Biochemist: The target is a DUF4442 domain-containing protein from Pseudomonadota: MNRLTKANFYLKTFGLFKIPMIFFVNPKILNLTEKEIRVGIDLNWRTKNHYKSMYFGALAIGADVSTGIFALHLMKKRGVELDLLFKTFSIEFFKRPEGRTVFTCIDHKKITDQISEVIHSQQRVNQEVSGFAVTPAISTDPVCRYKMTLSLKQKSY

The starting design is an 85-residue minibinder: NAEKFIELIMAVFEAIEDNDKEDFKKAFKEFSDFVEELGISKKDLEKFGDALEAEVENLPDEVEILLAALELKKVLKKVFEKLEN

Modelled complex:
Amino acid sequence: MNRLTKANFYLKTFGLFKIPMIFFVNPKILNLTEKEIRVGIDLNWRTKNHYKSMYFGALAIGADVSTGIFALHLMKKRGVELDLLFKTFSIEFFKRPEGRTVFTCIDHKKITDQISEVIHSQQRVNQEVSGFAVTPAISTDPVCRYKMTLSLKQKSY
Amino acid sequence: NAEKFIELIMAVFEAIEDNDKEDFKKAFKEFSDFVEELGISKKDLEKFGDALEAEVENLPDEVEILLAALELKKVLKKVFEKLEN
Repeated sequence: MNRLTKANFYLKTFGLFKIPMIFFVNPKILNLTEKEIRVGIDLNWRTKNHYKSMYFGALAIGADVSTGIFALHLMKKRGVELDLLFKTFSIEFFKRPEGRTVFTCIDHKKITDQISEVIHSQQRVNQEVSGFAVTPAISTDPVCRYKMTLSLKQKSY
Repeated sequence: NAEKFIELIMAVFEAIEDNDKEDFKKAFKEFSDFVEELGISKKDLEKFGDALEAEVENLPDEVEILLAALELKKVLKKVFEKLEN
């Protein structure tokens, strides 16, 4: 198949065996390149709130997965494995996500520069990265925007 | 038994795609009941996930048939057998 199949298999297995809440939401990687990630989450009985809009927790998972997977992909392209965590998360809502929602991050340059800085400095490096989500059935404008502080360092022994 | 565990995982993977609440409830209940029956802990599941992640990472970048049902079953079997020790 292609690299999306392998990435989506990783996401599904990581969810089921490590973080069941991610598995339950069932995010799907729709595009994964050196410059962009897009992650889709369907609106259904698992992800809706009681108003038939996407539950806030599913939106948080979309932000987490889109940014986290993108960072892992860029590390792999660089041929390194780094410890990854998020230090902060913020999200601003503009519209109700009343349908399938797509999470996009294009901060590839910030992340690749961060990776290089970690390798060169041998220190933990924090970098704020941004993304946005669109519910196409509602609008081409974002339903929300999110920011994640990505914290990377060399793996310890 | 390994074959049953793998069949239940594959059923859950299929059911999550099938946006049918009853299909998912059935598949996940059978999986959950089996896990409880065998006394498989959260730590055991995490170890299984770690081993599976490692096996998938060792696969070449697939261009045609990666993780077709048969290949997925083989990978799951290999991982399960490693964890029986």

Where do they meet?

Structural biologist: On a largely helical target surface, where F9, Y10, F14, L16, F17, F23, F24 and loop residue W45 offer hydrophobic side chains among the lysines K6, K12, K18 and K28. The binder brings nonpolar residues to the former and carboxylates to the latter. All structures and binding effects here are computed predictions, not measurements.

Biochemist: What happens to binding when the binder carries E53M/L70E?

Structural biologist: It probably improves, so this becomes the incumbent, the design to beat. In helix 3, E53 packs against target Y10 and forms a salt bridge with K18. Methionine gives up that bridge but lies against Y10, T13, F14 and K18, while binder F13 loses target T13. Position 70 has no steady contact either way. Broader nonpolar packing plausibly explains the gain, though neither mutation is isolated.

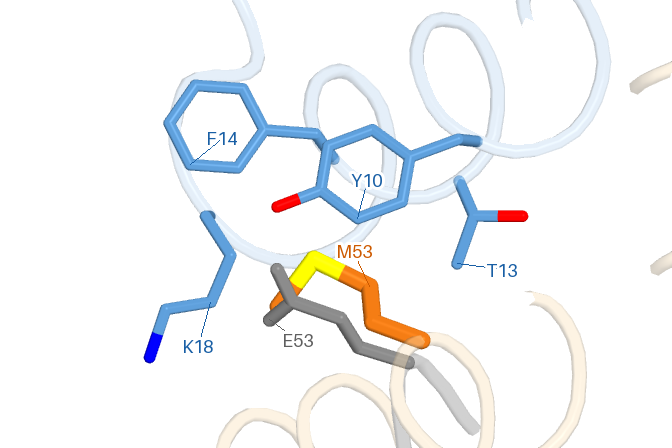
E53M with target Y10, T13, F14 and K18, showing the old side chain in gray, the new in orange and target residues in blue. Here and below, any dashes link polar atoms that lie close in one sampled model; a bond that most other predictions lack is treated as absent in the text.

Biochemist: If E46D were made, would binding suffer?

Structural biologist: Yes, severely, by prediction: no reliable bound arrangement emerges. E46, in helix 3, only grazes target F17 and K18, and aspartate keeps its charge, so contacts don't explain this. Aspartate's weaker preference for helices might contribute.

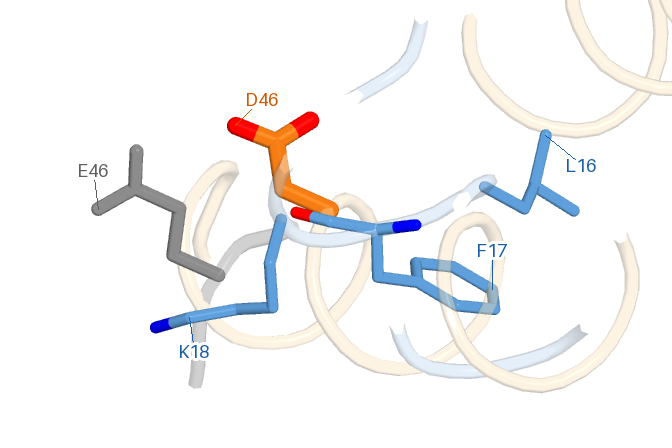
E46D laid onto the incumbent's pose, with target L16, F17 and K18.

Biochemist: I only have budget for variants that improve binding. Does K21Q/L45E/I65T qualify?

Structural biologist: It doesn't; predicted binding goes down. Position 21 in helix 2 still rests on target W45, and position 45 in helix 3 still brushes F17. But loop residue I65 packs against target F9, whereas threonine merely skims N2, and binder I9 loses F17. Thinner cover of those two rings may be the cost.

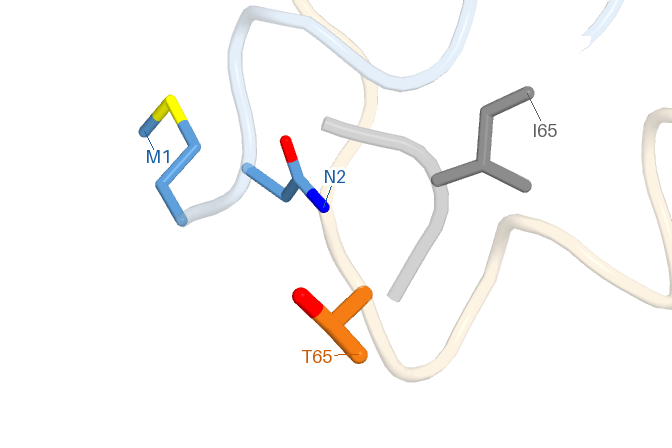
I65T with target M1 and N2, the old binder laid onto the new pose.

Biochemist: What happens to binding in the L59E variant?

Structural biologist: It likely falls sharply, with no convincing complex. Loop residue L59 makes a backbone hydrogen bond to target K6 and packs against F9. Glutamate could offer the same backbone, so I suspect the trouble is putting a charge in place of a nonpolar side chain.

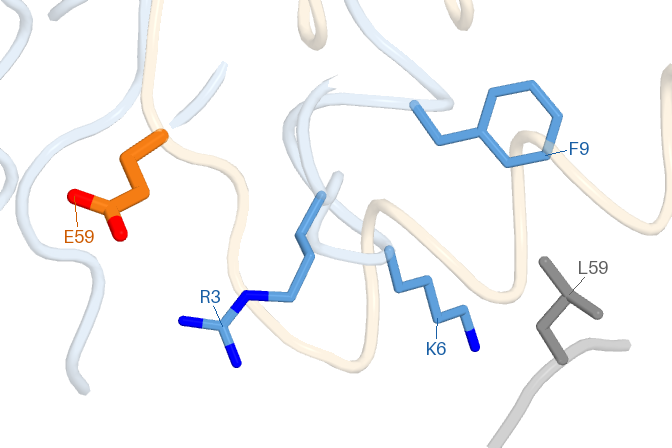
L59E laid onto the incumbent's pose, with target R3, K6 and F9.

Biochemist: Predict the outcome of L52Q/E64L/L66A on complex formation.

Structural biologist: It's predicted to be strongly disfavoured, and the binder can't be placed with confidence. L52 in helix 3 sits against target T13, while loop residues 64 and 66 have no steady target contact. Losing two leucines could weaken both the interface and the binder's own packing, but the effects can't be separated.

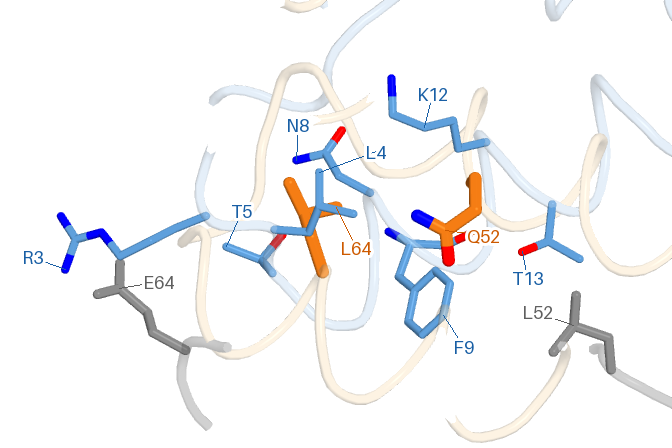
L52Q and E64L laid onto the incumbent's pose, with target residues including R3, F9 and T13.

Biochemist: What happens when the binder carries F13L/D50K?

Structural biologist: Binding probably deteriorates badly, leaving no trustworthy pose. Binder F13, in helix 1, spans target F9, K12, L16 and F23, which a smaller leucine may struggle to do. D50 in helix 3 pairs with target K18, and lysine would set like charges together. Either could be responsible.

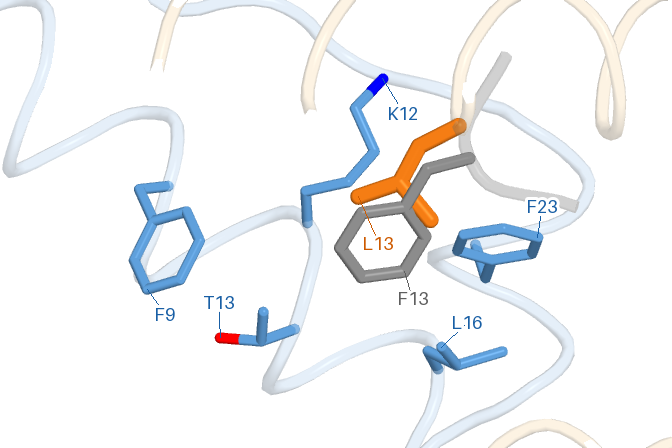
F13L with target F9, K12, T13, L16 and F23.

Biochemist: Would binding suffer with V75F?

Structural biologist: No, it's predicted to improve. Valine at this helix 4 position has no steady target contact, but phenylalanine reaches target F9. Binder I16 also gains a backbone hydrogen bond to R46. The mutation stands alone, so it earns the credit, probably by burying more of that aromatic ring. V75F joins the incumbent.

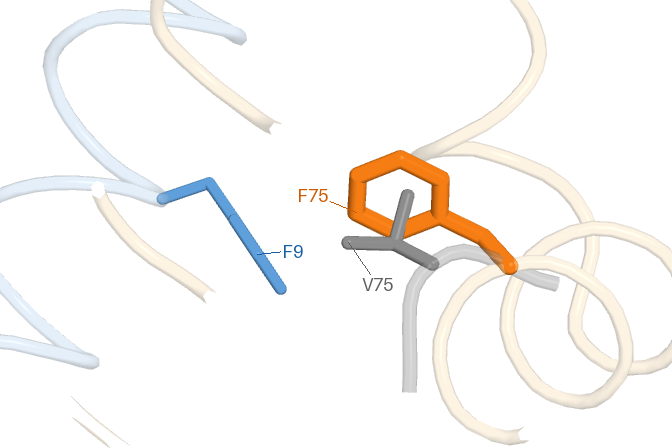
V75F with target F9.

Biochemist: Does K21L/L72D merit my budget?

Structural biologist: It doesn't; expected binding drops steeply. Leucine at 21 keeps the contact with target W45. In helix 4, though, L72 packs against target F9 and aspartate hardly reaches it. Binder F24 also loses target F23. A short, charged side chain beside F9 is my main suspect, although it isn't tested alone.

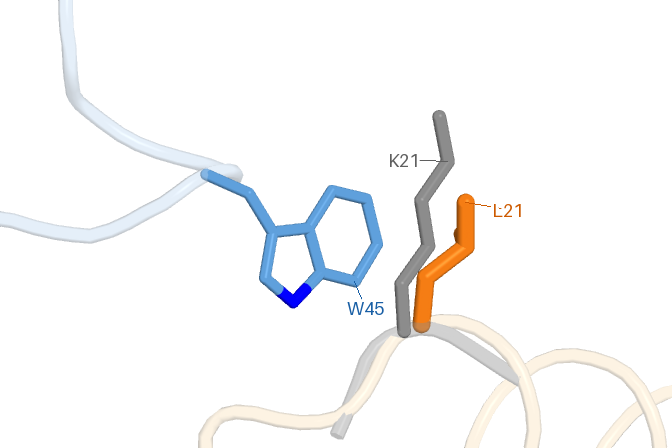
K21L with target W45.

Biochemist: What happens in the E17R/F24K variant?

Structural biologist: Binding likely goes far down, and no dependable pose is found. E17 in helix 1 forms salt bridges with target K12 and K28 and a hydrogen bond with N26; arginine would face those lysines with their own charge. Binder F24, in helix 2, nestles against target F23, F24 and W45, an unpromising place for lysine. Both changes look costly.

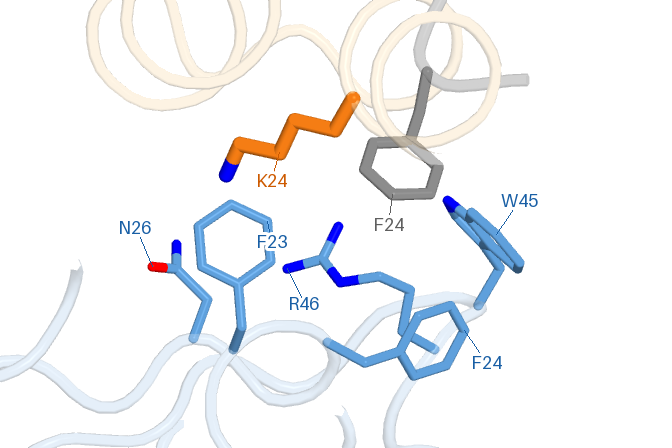
Binder F24K with target F23, F24, N26, W45 and R46.

Biochemist: What's your prediction for complex formation with F48H/D61S?

Structural biologist: It's predicted to be disfavoured. F48 in helix 3 packs against target F17, and loop residue D61 forms a salt bridge with K6. Neither replacement holds a steady contact, so a hydrophobic contact and a charge pair go together, and their shares of the loss are unknown.

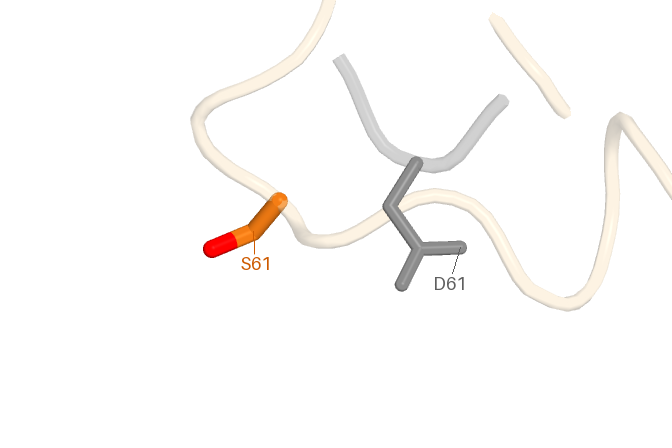
D61S, the old binder laid onto the new pose, with no target residue close enough to draw.

Biochemist: What happens when the binder carries F24Y/V56I/L67V?

Structural biologist: Binding probably improves, and all three mutations enter the incumbent. Tyrosine keeps a ring against target F24 and W45, though it loses F23. In helix 3, V56 touches target K6, F9 and Y10; isoleucine keeps F9 and Y10, while binder V63 picks up K6. Loop position 67 has no steady contact before or after. The fit may be snugger, but these contacts don't clearly explain the gain.

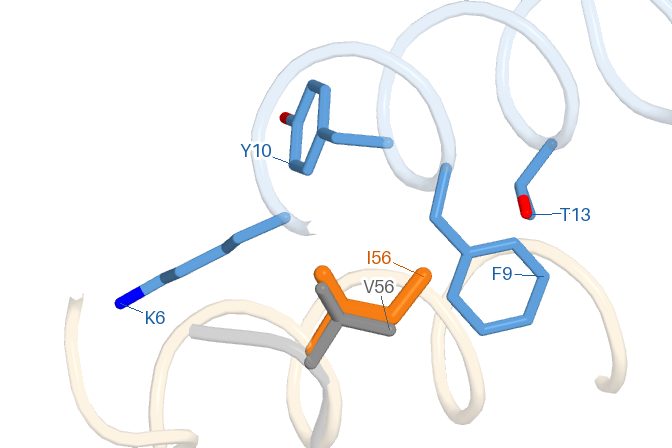
V56I with target K6, F9, Y10 and T13.

Biochemist: If K21F/L45K/F48L were made, would binding suffer?

Structural biologist: Yes, the prediction is that it would. Position 21 stays on target W45 and position 45 still grazes F17, but leucine at 48 loses F17. Elsewhere, binder F5, M10 and F31 gain target F17, F9 and L16 respectively, while L52 loses T13 and F75 loses F9. The new contacts apparently don't compensate.

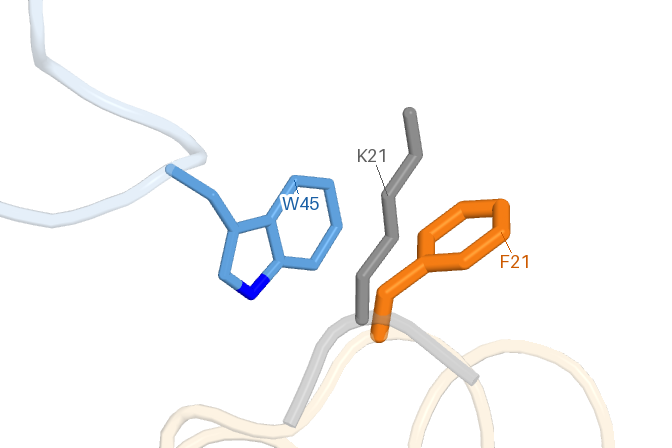
K21F with target W45.

Biochemist: On the present incumbent, does L59E qualify for my budget?

Structural biologist: It doesn't; computed binding goes down, though less drastically than before. Leucine and glutamate both make the backbone hydrogen bond to target K6, and here L59 has no steady F9 contact to lose. Target contacts therefore don't explain the drop. Leucine may help hold the binder's loop in shape.

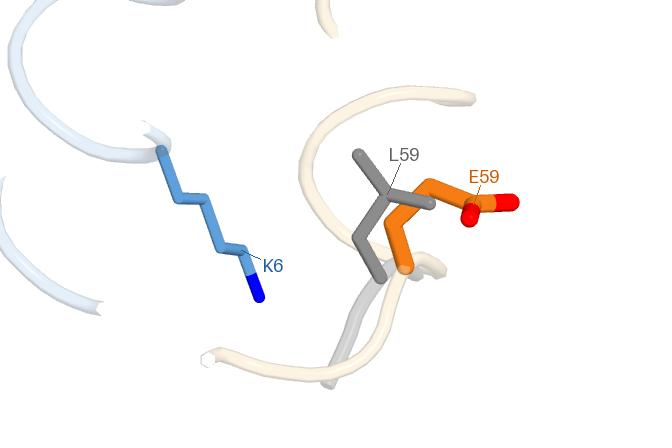
L59E with target K6.

Biochemist: What happens in the A54E variant?

Structural biologist: Binding likely stays put. Neither side chain at this helix 3 position steadily touches the target. Binder I56 gains target T13 and E64 gains a salt bridge with R3, without evident benefit, so the incumbent keeps alanine.

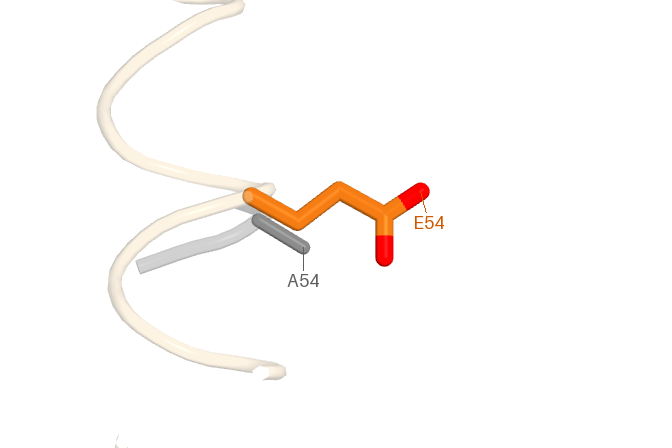
A54E, with no target residue close enough to draw.

Biochemist: Predict the effect of K21Y/F48Y/L59W on complex formation.

Structural biologist: It's predicted to be heavily disfavoured. The tyrosines keep target W45 and F17 respectively. W59 retains the backbone bond to K6 and adds packing on K6 and F9. Binder V63 trades its K6 contact for backbone hydrogen bonds with target N2 and T5, and A68 gains F9, but binder F13 and F75 both lose F9. Tryptophan may be displacing better partners for that ring, although the tyrosines could also contribute.

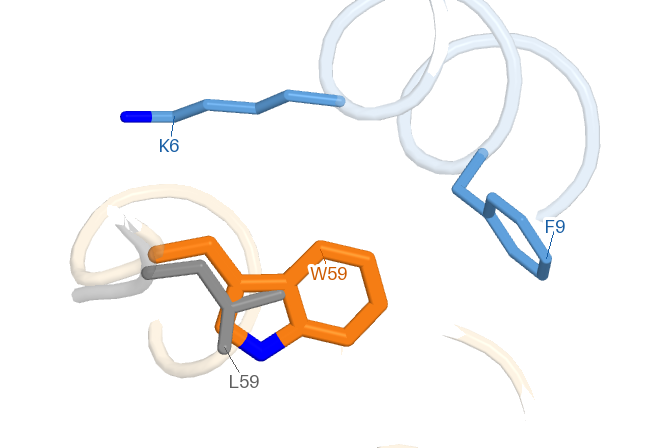
L59W with target K6 and F9.

Biochemist: What happens when the binder carries I9H/F48L?

Structural biologist: Binding probably deteriorates. Histidine at 9, in helix 1, still lies against target F17 but is more polar than isoleucine, and leucine at 48 only brushes that ring. Binder L52 gains F17 and I56 gains T13, yet I infer that F17 prefers its original nonpolar neighbours.

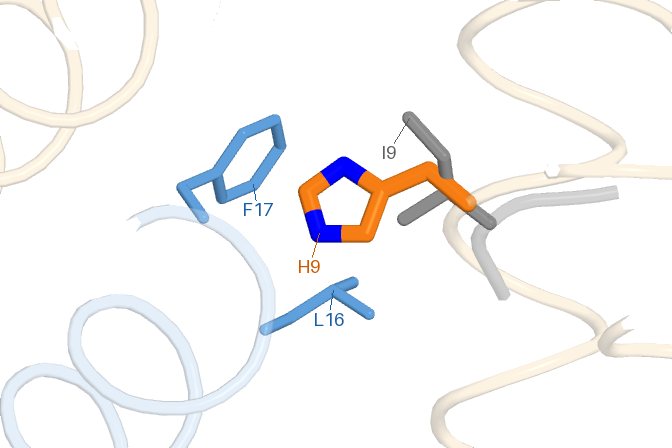
I9H with target L16 and F17.

Biochemist: Would binding suffer with I9H/E84L?

Structural biologist: Yes, it's expected to. H9 again touches target F17, and position 84 in helix 4 makes no steady contact either way. Binder F13 gains a backbone hydrogen bond to target K12 and I56 gains K6, but V63 loses K6 and F75 loses F9. With F48 intact, suspicion falls more on the histidine, without proving it responsible.

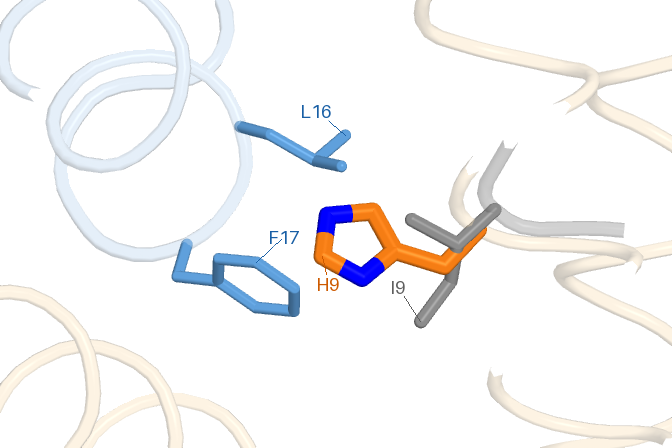
I9H with target L16 and F17.

Biochemist: Is I9H/L59E worth my budget?

Structural biologist: It isn't; predicted binding falls steeply, with no credible pose. In the incumbent, I9 covers target F17 and L59 bonds to K6 through its backbone. L59E alone is milder on this same design, so histidine seems to add to the damage.

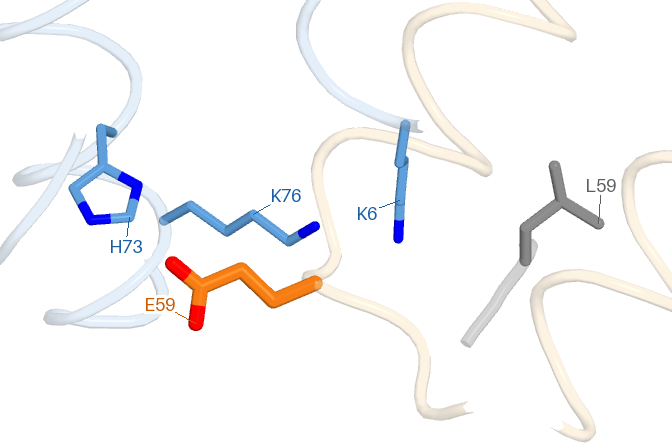
L59E laid onto the incumbent's pose, with target K6, H73 and K76.

Biochemist: Which design comes out best overall?

Structural biologist: The one carrying F24Y/E53M/V56I/L67V/L70E/V75F, which has a confidently modelled interface and is predicted to bind far better than the start.

Its sequence is: NAEKFIELIMAVFEAIEDNDKEDYKKAFKEFSDFVEELGISKKDLEKFGDALMAEIENLPDEVEILVAAEELKKFLKKVFEKLEN

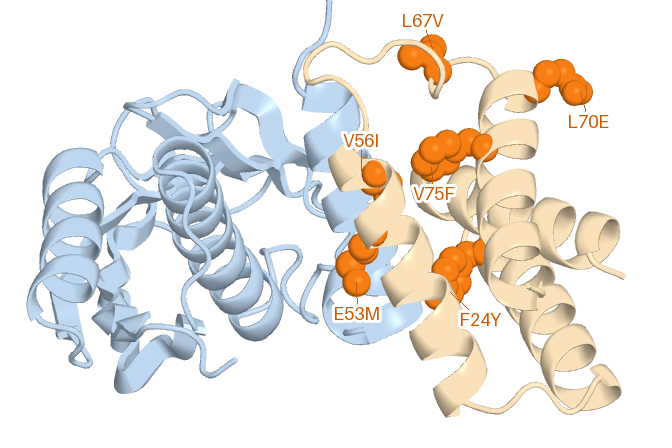
The final complex, with the target pale blue, the binder pale orange and side chains that differ from the start as orange spheres.

Biochemist: So what does this target want from a binder?

Structural biologist: The predictions favour nonpolar cover for its aromatic rings. Binder F13, I56, L66, L72 and F75 surround target F9, with phenylalanine at 75 the only gain traced to a single mutation. Binder M53 spans Y10, T13 and F14, with L52 also on T13, and I9 and F48 cover F17. Binder V12, F13 and I16 meet F23, and an aromatic at 24 suits target F24 and W45.

Around that packing, they favour keeping carboxylates opposite the target's lysines: E17 for K12 and K28, D50 for K18, and D61 for K6. They also favour retaining E46, L59 and K21, though every replacement at 21 comes with other mutations.

They argue against reversing those acidic charges, putting polar or smaller side chains on the hydrophobic patches, and adding bulk that displaces existing partners of target F9. Extra contacts alone are no guarantee of better predicted binding.